# Fitting a minibinder to a Micrococcales metallopeptidase

Arginine and lysine are awkward residues to bind: their charged tips want water or a counter-charge, while their hydrocarbon stems favor burial. This site, on a metallopeptidase from Micrococcales (possibly just one domain of it), mixed both with aromatic rings and polar loops. A 77-residue helical minibinder had to accommodate them all. Every structure and outcome here was computed, not measured.

Target sequence: MGFGALEHYVQTTRLTLTEVVAEEQNSDYESGCAKLEGTWWRVRTARITPTKPGAFVAVWGRTPEGVTAPFSEGDDCAGLLVFVSDEDHLGAFRFPTADLATLGIYSSQRSAGKRGFRLYPPWSTSLNPQATRTQRKQTPFFEHLG

Starting binder: QYSRFFRRFRSMIERRIEYLKRINKDAYKLAKAAVEYLKKNASKMTESQIINTIYEALDDHPEYGNEFVDYLYYMDR

The two are predicted to dock like this:
């Protein structure tokens, strides 16, 4: 399992990466946890889907019983890093765990959470009103990388 | 392996789709399209890829996507 997007992110930002733990589930999204500047982050690379704008990312693990579950607001990692790209652009969304709960992505008392969600980087255009609203909510967490 | 997983998965979704047709036409259309895609492609897919096809198709209706995948693990116990 490779972490090409994470490696590029570290090289570009010059952050210190000391440890990476791969997740066997969802390897299509370069899934794992990374220790960046002494702090653990969940990492993913979102995938562009040809029929819809933006990119999709899986954000689920398995319970001890083997069923899928979203991550929760009680998660031990500081948050989720999701790398996104297209032909001409590269970026990262850096979501703190509390903000993932507010967005309804991680489970909390207010939301069951999601097992996957769609990302709309600032370069995504021609979005319907719902996608535009989602893009607006996500943009504060976005960083251009090239 | 993948064929036993997909056959069980497909059977449970198809039963639930009949109810979905009456209660949420948008979710019905999305779920049906996902199942048709899986009928053509599942032989070349991992379990996680099959699961994520449903989550992606129903990302605007997570309650139904979660339900369909959860049935696979609860109803067969």
């Amino acid at each position: 399992m490779g972490f090409g997007a994470l490696e590029h992110y570290v090289q570009t930002t010059r952050l210190t990466l000391t440890e990476v733990v791969a997740e066997e589930q969802n390897s299509d999204y370069e899934s794992g946890c990374a220790k960046l500047e002494g702090t653990w982050w969940r990492v993913r690379t979102a995938r562009i889907t040809p029929t819809k704008p933006g990119a999709f990312v899986a954000v689920w693990g398995r319970t001890p019983e083997g069923v899928t579950a979203p991550f929760s607001e009680g998660d031990d990692c500081a948050g989720l890093l999701v790398f996104v790209s297209d032909e001409d652009h590269l970026g990262a969304f850096r979501f703190p765990t509390a903000d993932l709960a507010t967005l309804g992505i991680y489970s909390s008392q207010r939301s069951a959470g999601k097992r996957g969600f769609r990302l709309y980087p600032p370069w995504s255009t021609s979005l319907n009103p719902q996608a535009t609203r989602t893009q607006r909510k996500q943009t504060p967490f976005f960083e251009h990388l090239g | 392996q993948y064929s036993r997983f997909f056959r069980r998965f497909r059977s449970m979704i198809e039963r639930r789709i009949e109810y979905l047709k009456r209660i949420n036409k948008d979710a019905y259309k999305l779920a049906k399209a996902a199942v048709e895609y899986l009928k053509k492609n599942a032989s070349k897919m991992t379990e996680s890829q099959i699961i994520n096809t449903i989550y992606e198709a129903l990302d605007d209706h997570p309650e139904y996507g979660n339900e369909f995948v959860d049935y696979l693990y609860y109803m067969d116990r």

The binder's third helix lay across the target's W60 and F56, with its fourth helix alongside. Each mutant was built on and compared with the template, the best design so far.

## N52T and Y74I

The binder's N52, in helix 3, hydrogen-bonded to target N26 and W60 and leaned on the latter's ring. Its loop residue Y74 only grazed target V67. Following N52T and Y74I, the complex showed impaired predicted binding. T52 rested against target Y29 without either hydrogen bond, and I74 found no steady partner. The lost bonds were a plausible cause, though the pairing left this open.

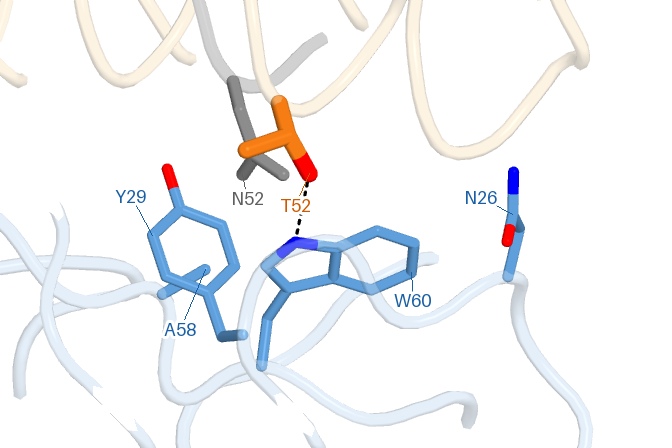
N52T with target N26, Y29, A58 and W60; in the close-ups, old side chains are gray, new ones orange and target residues blue. Throughout, dashed lines are the polar contacts of just the one model drawn; a bond that most other predictions lack is treated as absent in the text.

## Q49Y

The binder's Q49, in helix 3, lay against the target's loop residue D28 and hydrogen-bonded to it. Q49Y made the binder far less sticky in the model. No reliable bound arrangement emerged. Perhaps a rigid ring could not reproduce the fit of glutamine's flexible amide.

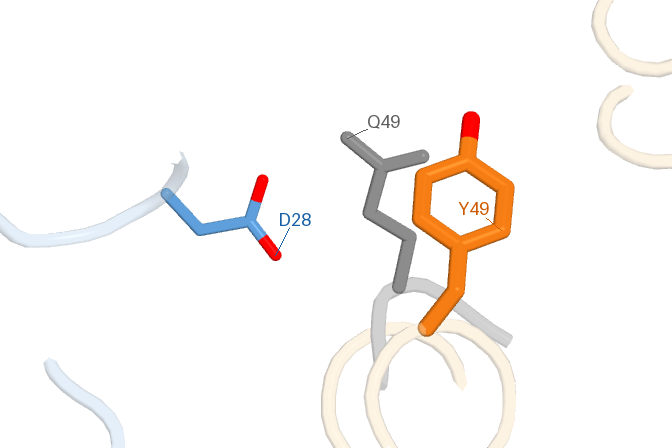
Q49Y beside target D28.

## R77M

The binder's last residue, R77, brushed target E65. With R77M, binding was expected to stay about level, and the template was retained. Methionine made no lasting contact, suggesting that this terminal charge had contributed little.

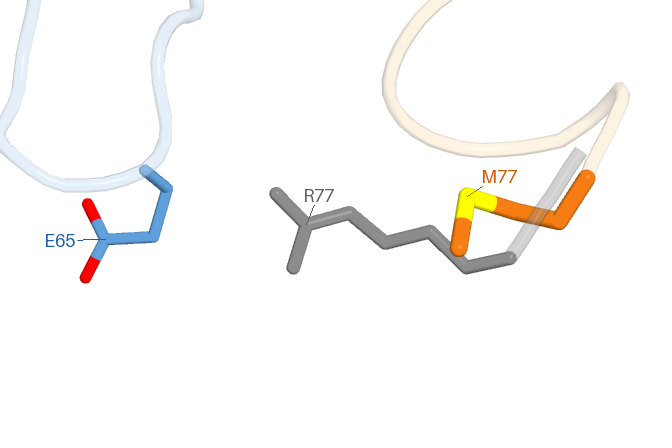
R77M beside target E65.

## D60Y and R77Y

The binder's D60, in the loop after helix 3, made only glancing contact with target Q130, as R77 did with target E65. Placing D60Y and R77Y in the template shifted predicted binding sharply for the worse. The complex could not be modelled with confidence, and the faint original contacts did not explain why.

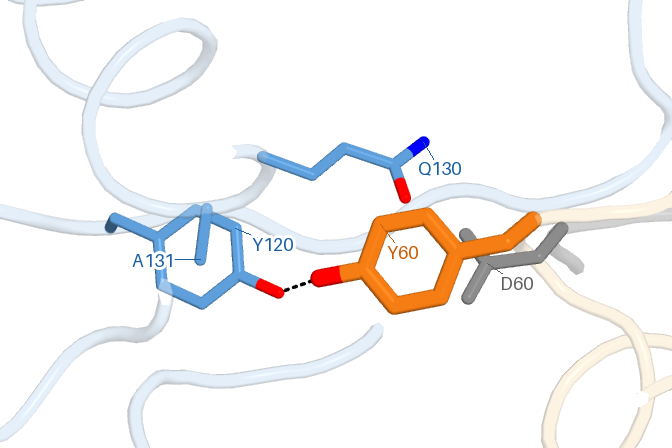
D60Y with target Y120, Q130 and A131.

## E56L and V69L

The binder's E56, in helix 3, sat against target T49 and F56 and formed a salt bridge with target R118. Its V69, in helix 4, scarcely reached target T68. With E56L and V69L, the binder likely ranked below the template.

L56 kept the packing but could not form the salt bridge, while L69 reached target R115. The binder's Y55 lost its contacts with target W60 and T68, and its N52 lost the bond to target N26. New contacts with target G113 and G116 apparently did not compensate.

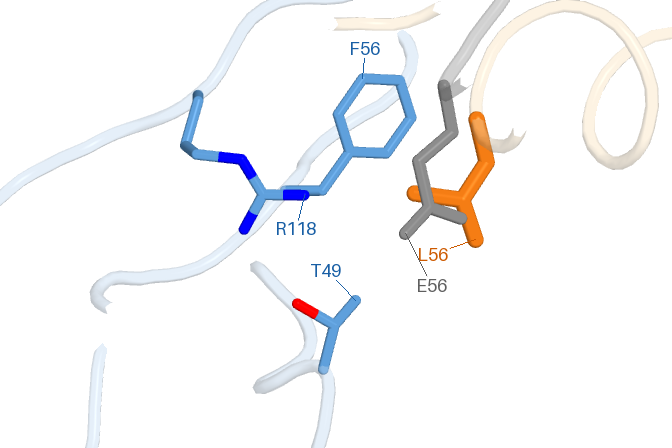
E56L with target T49, F56 and R118.

## N52T

This mutant changed only the binder's N52, the hydrogen-bonding partner of target N26 and W60. Following N52T, the modelled complex showed weaker binding. Threonine again touched target Y29 instead, so this substitution was costly even without Y74I. Its short, branched side chain probably could not span the two partners.

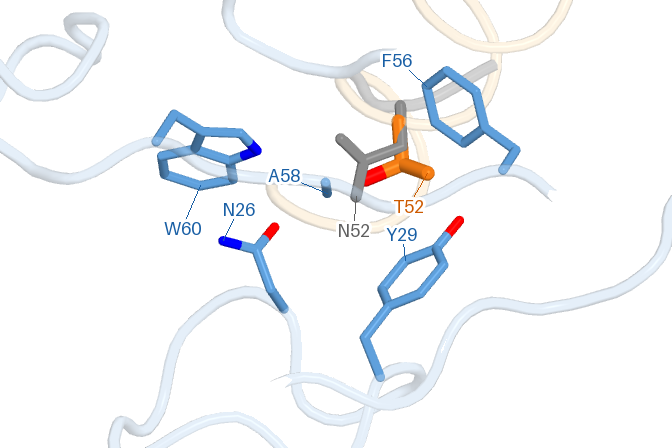
N52T with target N26, Y29, F56, A58 and W60.

## E56L

Here leucine alone replaced the binder's E56, which touched target T49, F56 and R118. E56L left the binder far less sticky by prediction. Only the contact with target F56 survived at this position, and the binder's Q49 and N52 lost their bonds to target D28 and N26. Removing the acid seemed to unsettle the helix's wider fit. The milder loss in the earlier pair suggested that V69L had cushioned it.

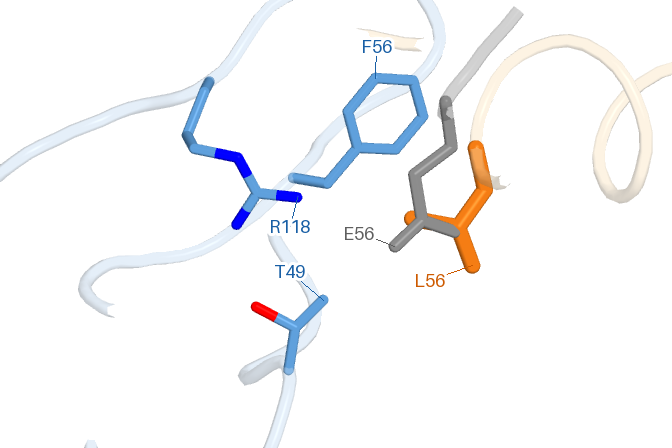
E56L with target T49, F56 and R118.

## N52D and R77K

N52D put an acid in place of the binder amide that linked target N26 and W60, while R77K altered the terminus near target E65. Binding was expected to decrease relative to the template.

D52 kept both hydrogen bonds but packed against target Y29 instead of W60, and K77 had no regular partner. Since the terminus had tolerated methionine, position 52 was the likelier cause. Hydrogen bonds alone may not have sufficed there, and a charge near target D28 may have been unwelcome.

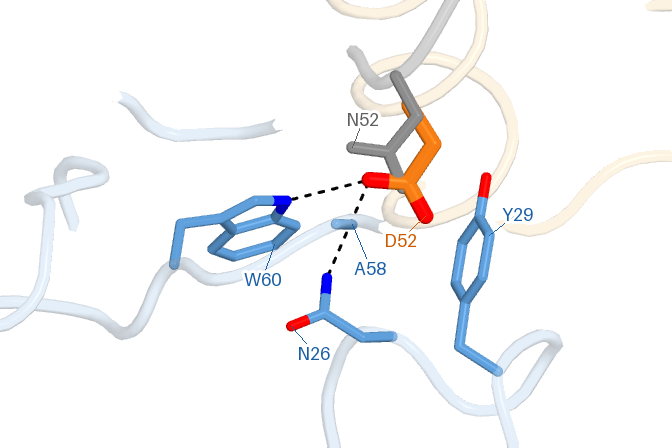
N52D with target N26, Y29, A58 and W60.

## D60N and V69A

The binder's D60 and V69 had only fleeting contacts, with target Q130 and T68 respectively. D60N and V69A together moved predicted binding steeply downward. No trustworthy docking was found, which those contacts could not explain. Lost negative charge or looser packing within the binder might have been responsible.

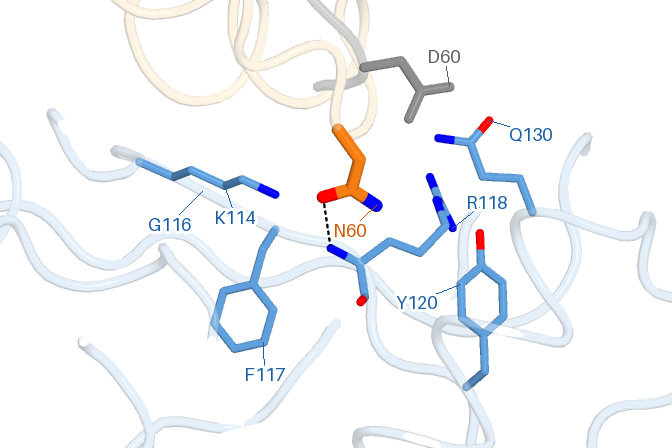
D60N with target K114, G116, F117, R118, Y120 and Q130.

## S48W and N52I

The binder's S48 hydrogen-bonded to target Q25 and touched target W60, one helical turn from N52 and its bonds to target N26 and W60. With S48W and N52I, the binder likely ranked far below the template. Its placement became uncertain. The pair added bulk and removed polar groups around the same target ring, and either change could have disrupted the fit.

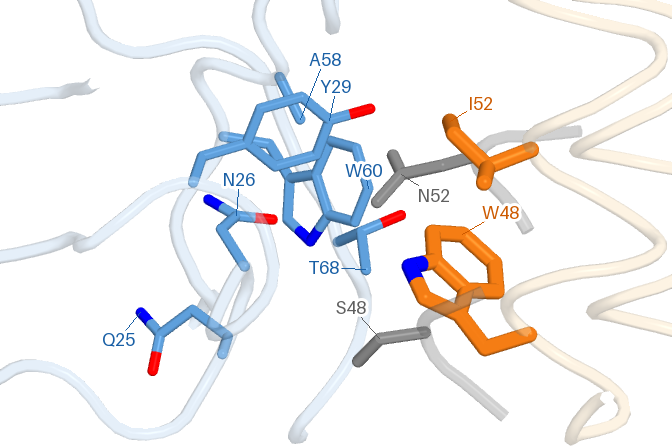
S48W and N52I with target Q25, N26, Y29, A58, W60 and T68.

## N52I and D59N

The binder's loop residue D59 lay against target F56 and paired with target R118, while N52 held target N26 and W60. Following N52I and D59N, the complex showed severely impaired predicted binding. The model settled on no dependable arrangement. Polar anchors at two separate spots had been altered, so neither substitution could be singled out.

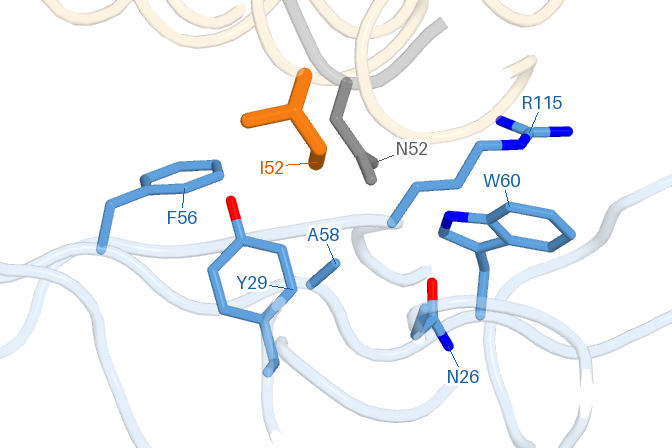
N52I with target N26, Y29, F56, A58, W60 and R115.

## N52V and D59E

This mutant put valine at the binder's link to target N26 and W60, and lengthened its acid beside target F56 and R118. N52V and D59E rendered the binder less sticky in the prediction.

E59 formed salt bridges with both target K52 and R118, while V52 met target Y29 and F56 without hydrogen bonding. The binder's Y55 also let go of target W60 and T68. The extra charge pairing apparently could not offset a disturbed center.

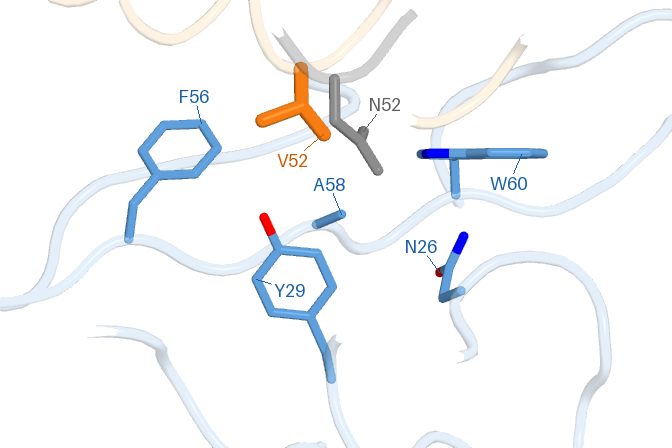
N52V with target N26, Y29, F56, A58 and W60.

## E56K

E56K reversed the charge of the binder residue that lay on target T49 and F56 and paired with target R118. Binding was expected to fall far below the template's. No credible complex was obtained. Lysine presumably replaced attraction to the arginine with repulsion.

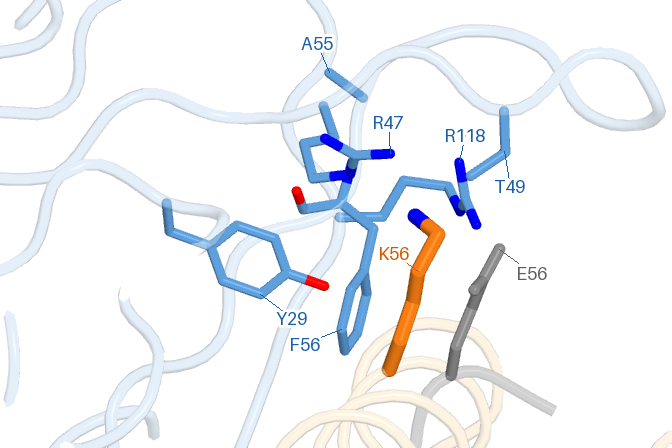
E56K, overlaid on the template's pose, with target Y29, R47, T49, A55, F56 and R118.

## E47I

The binder's E47, in helix 3, formed a salt bridge with R62 on a target strand. In the template, E47I shifted predicted binding unfavorably. Isoleucine hardly reached that arginine, and the binder's N52 switched from target N26 to D28. Despite new polar contacts with target E24 and R47, the original charge pair seemed to seat the helix better.

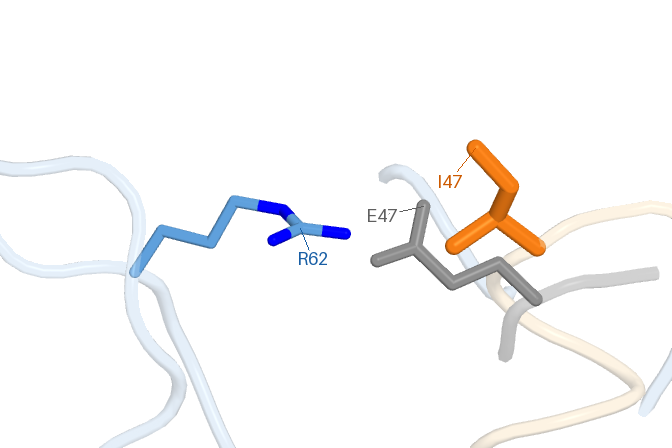
E47I beside target R62.

## E56D and Y73K

E56D shortened the binder's acid facing target T49, F56 and R118. Y73K replaced a helix 4 ring that hydrogen-bonded to target R62 and rested on target V67. The binder likely ranked alongside the template, which stayed in place.

D56 kept the R118 salt bridge and gained hydrogen bonds to target T49 and, through backbone, K52. K73 retained only the V67 contact, and the binder's D59 lost its own salt bridge. Gains and losses may have cancelled, but charge seemed more important than length at position 56.

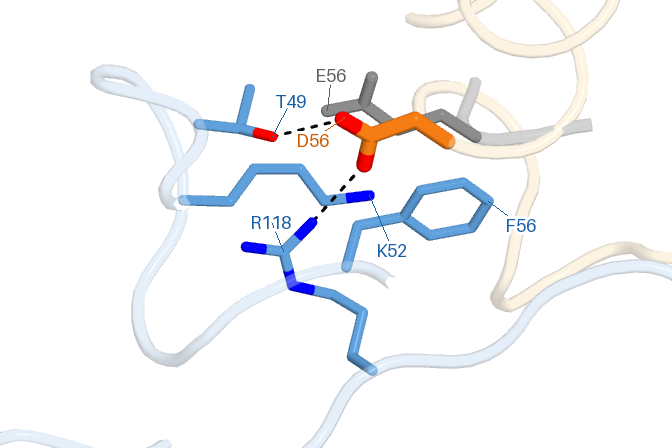
E56D with target T49, K52, F56 and R118.

## E56Q and D60L

E56Q neutralized the binder's partner for target R118, and D60L removed the acid that skimmed target Q130. The complex showed greatly weakened predicted binding. Its geometry could not be established. This fitted a need for negative charge at position 56, although every mutant altering D60 had also fared very poorly, always alongside another substitution.

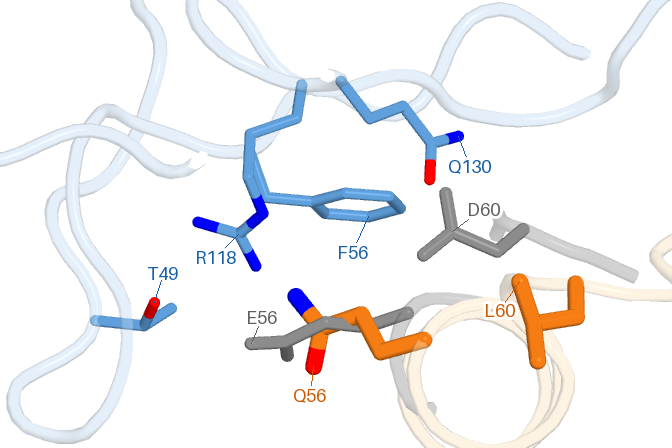
E56Q and D60L, overlaid on the template's pose, with target T49, F56, R118 and Q130.

## L30E

The binder's L30, in helix 2, had no consistent contact with the target. L30E made the binder stickier in the model, and this mutant became the template.

E30 formed a salt bridge with the target's loop residue K52. The binder's E56 gained a hydrogen bond to target T49, and A57 a backbone bond to target K52, although Y55 lost its bond to target R115. The added acid probably helped secure this loop while sparing the central contacts.

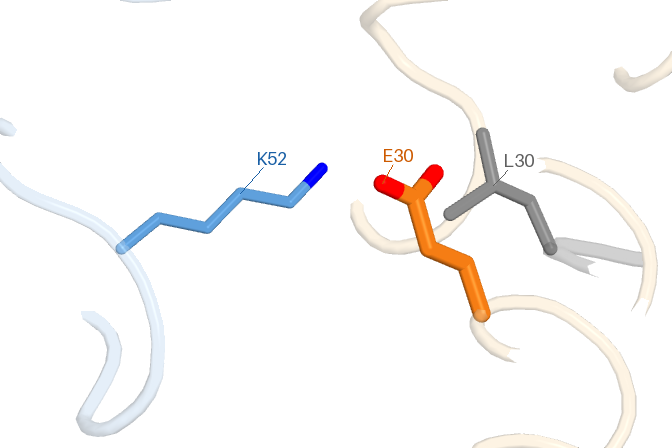
L30E beside target K52.

## N66K and M75K

In the new template, the binder's N66, in helix 4, lay against target R115, while its loop residue M75 had no stable partner. With N66K and M75K, binding was expected to increase, and both were carried forward.

K66 packed against target R115 despite their like charges, and K75 remained unengaged. The binder's Y74 took over target R62 and V67 from Y73, while E30 lost its salt bridge. A repositioned binder tail may have helped, but the contacts did not clearly explain the gain or assign it to either lysine.

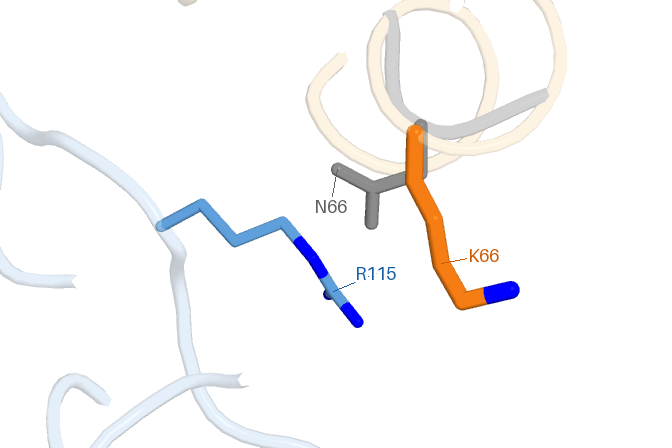
N66K beside target R115.

## The resulting design

The best design carried L30E, N66K and M75K. It ranked far above the start in predicted binding, with a confidently modelled interface.

Final binder: QYSRFFRRFRSMIERRIEYLKRINKDAYKEAKAAVEYLKKNASKMTESQIINTIYEALDDHPEYGKEFVDYLYYKDR

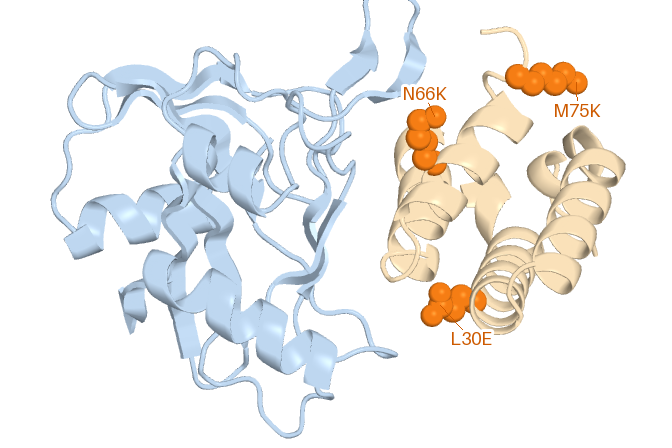
The whole final complex, with the target pale blue, the binder pale orange and side chains that differ from the start as orange spheres.

## What this target wants

The predictions favored a binder whose third helix combined precise polar contacts with packing. Asparagine at binder position 52 linked target N26 and W60, and no replacement tried there appeared to match it. Glutamine at 49 suited target D28. The binder's S48, I51 and Y55 surrounded target W60, although only S48 was varied, and never alone.

The models also favored acids facing the target's basic residues: glutamate at binder position 47 for R62, glutamate or possibly aspartate at 56 for R118, and an acid at 59, which finally paired with both K52 and R118. Glutamate at 30 helped, even though its salt bridge did not persist. Toward the tail, the favored design had lysines at 66 and 75, and Y74 against target R62 and V67.

The predictions argued against hydrophobic replacements at binder positions 47, 52 and 56, a ring at 49, and positive charge at 56. They also suggested caution about removing the binder's D60, however slight its contacts looked.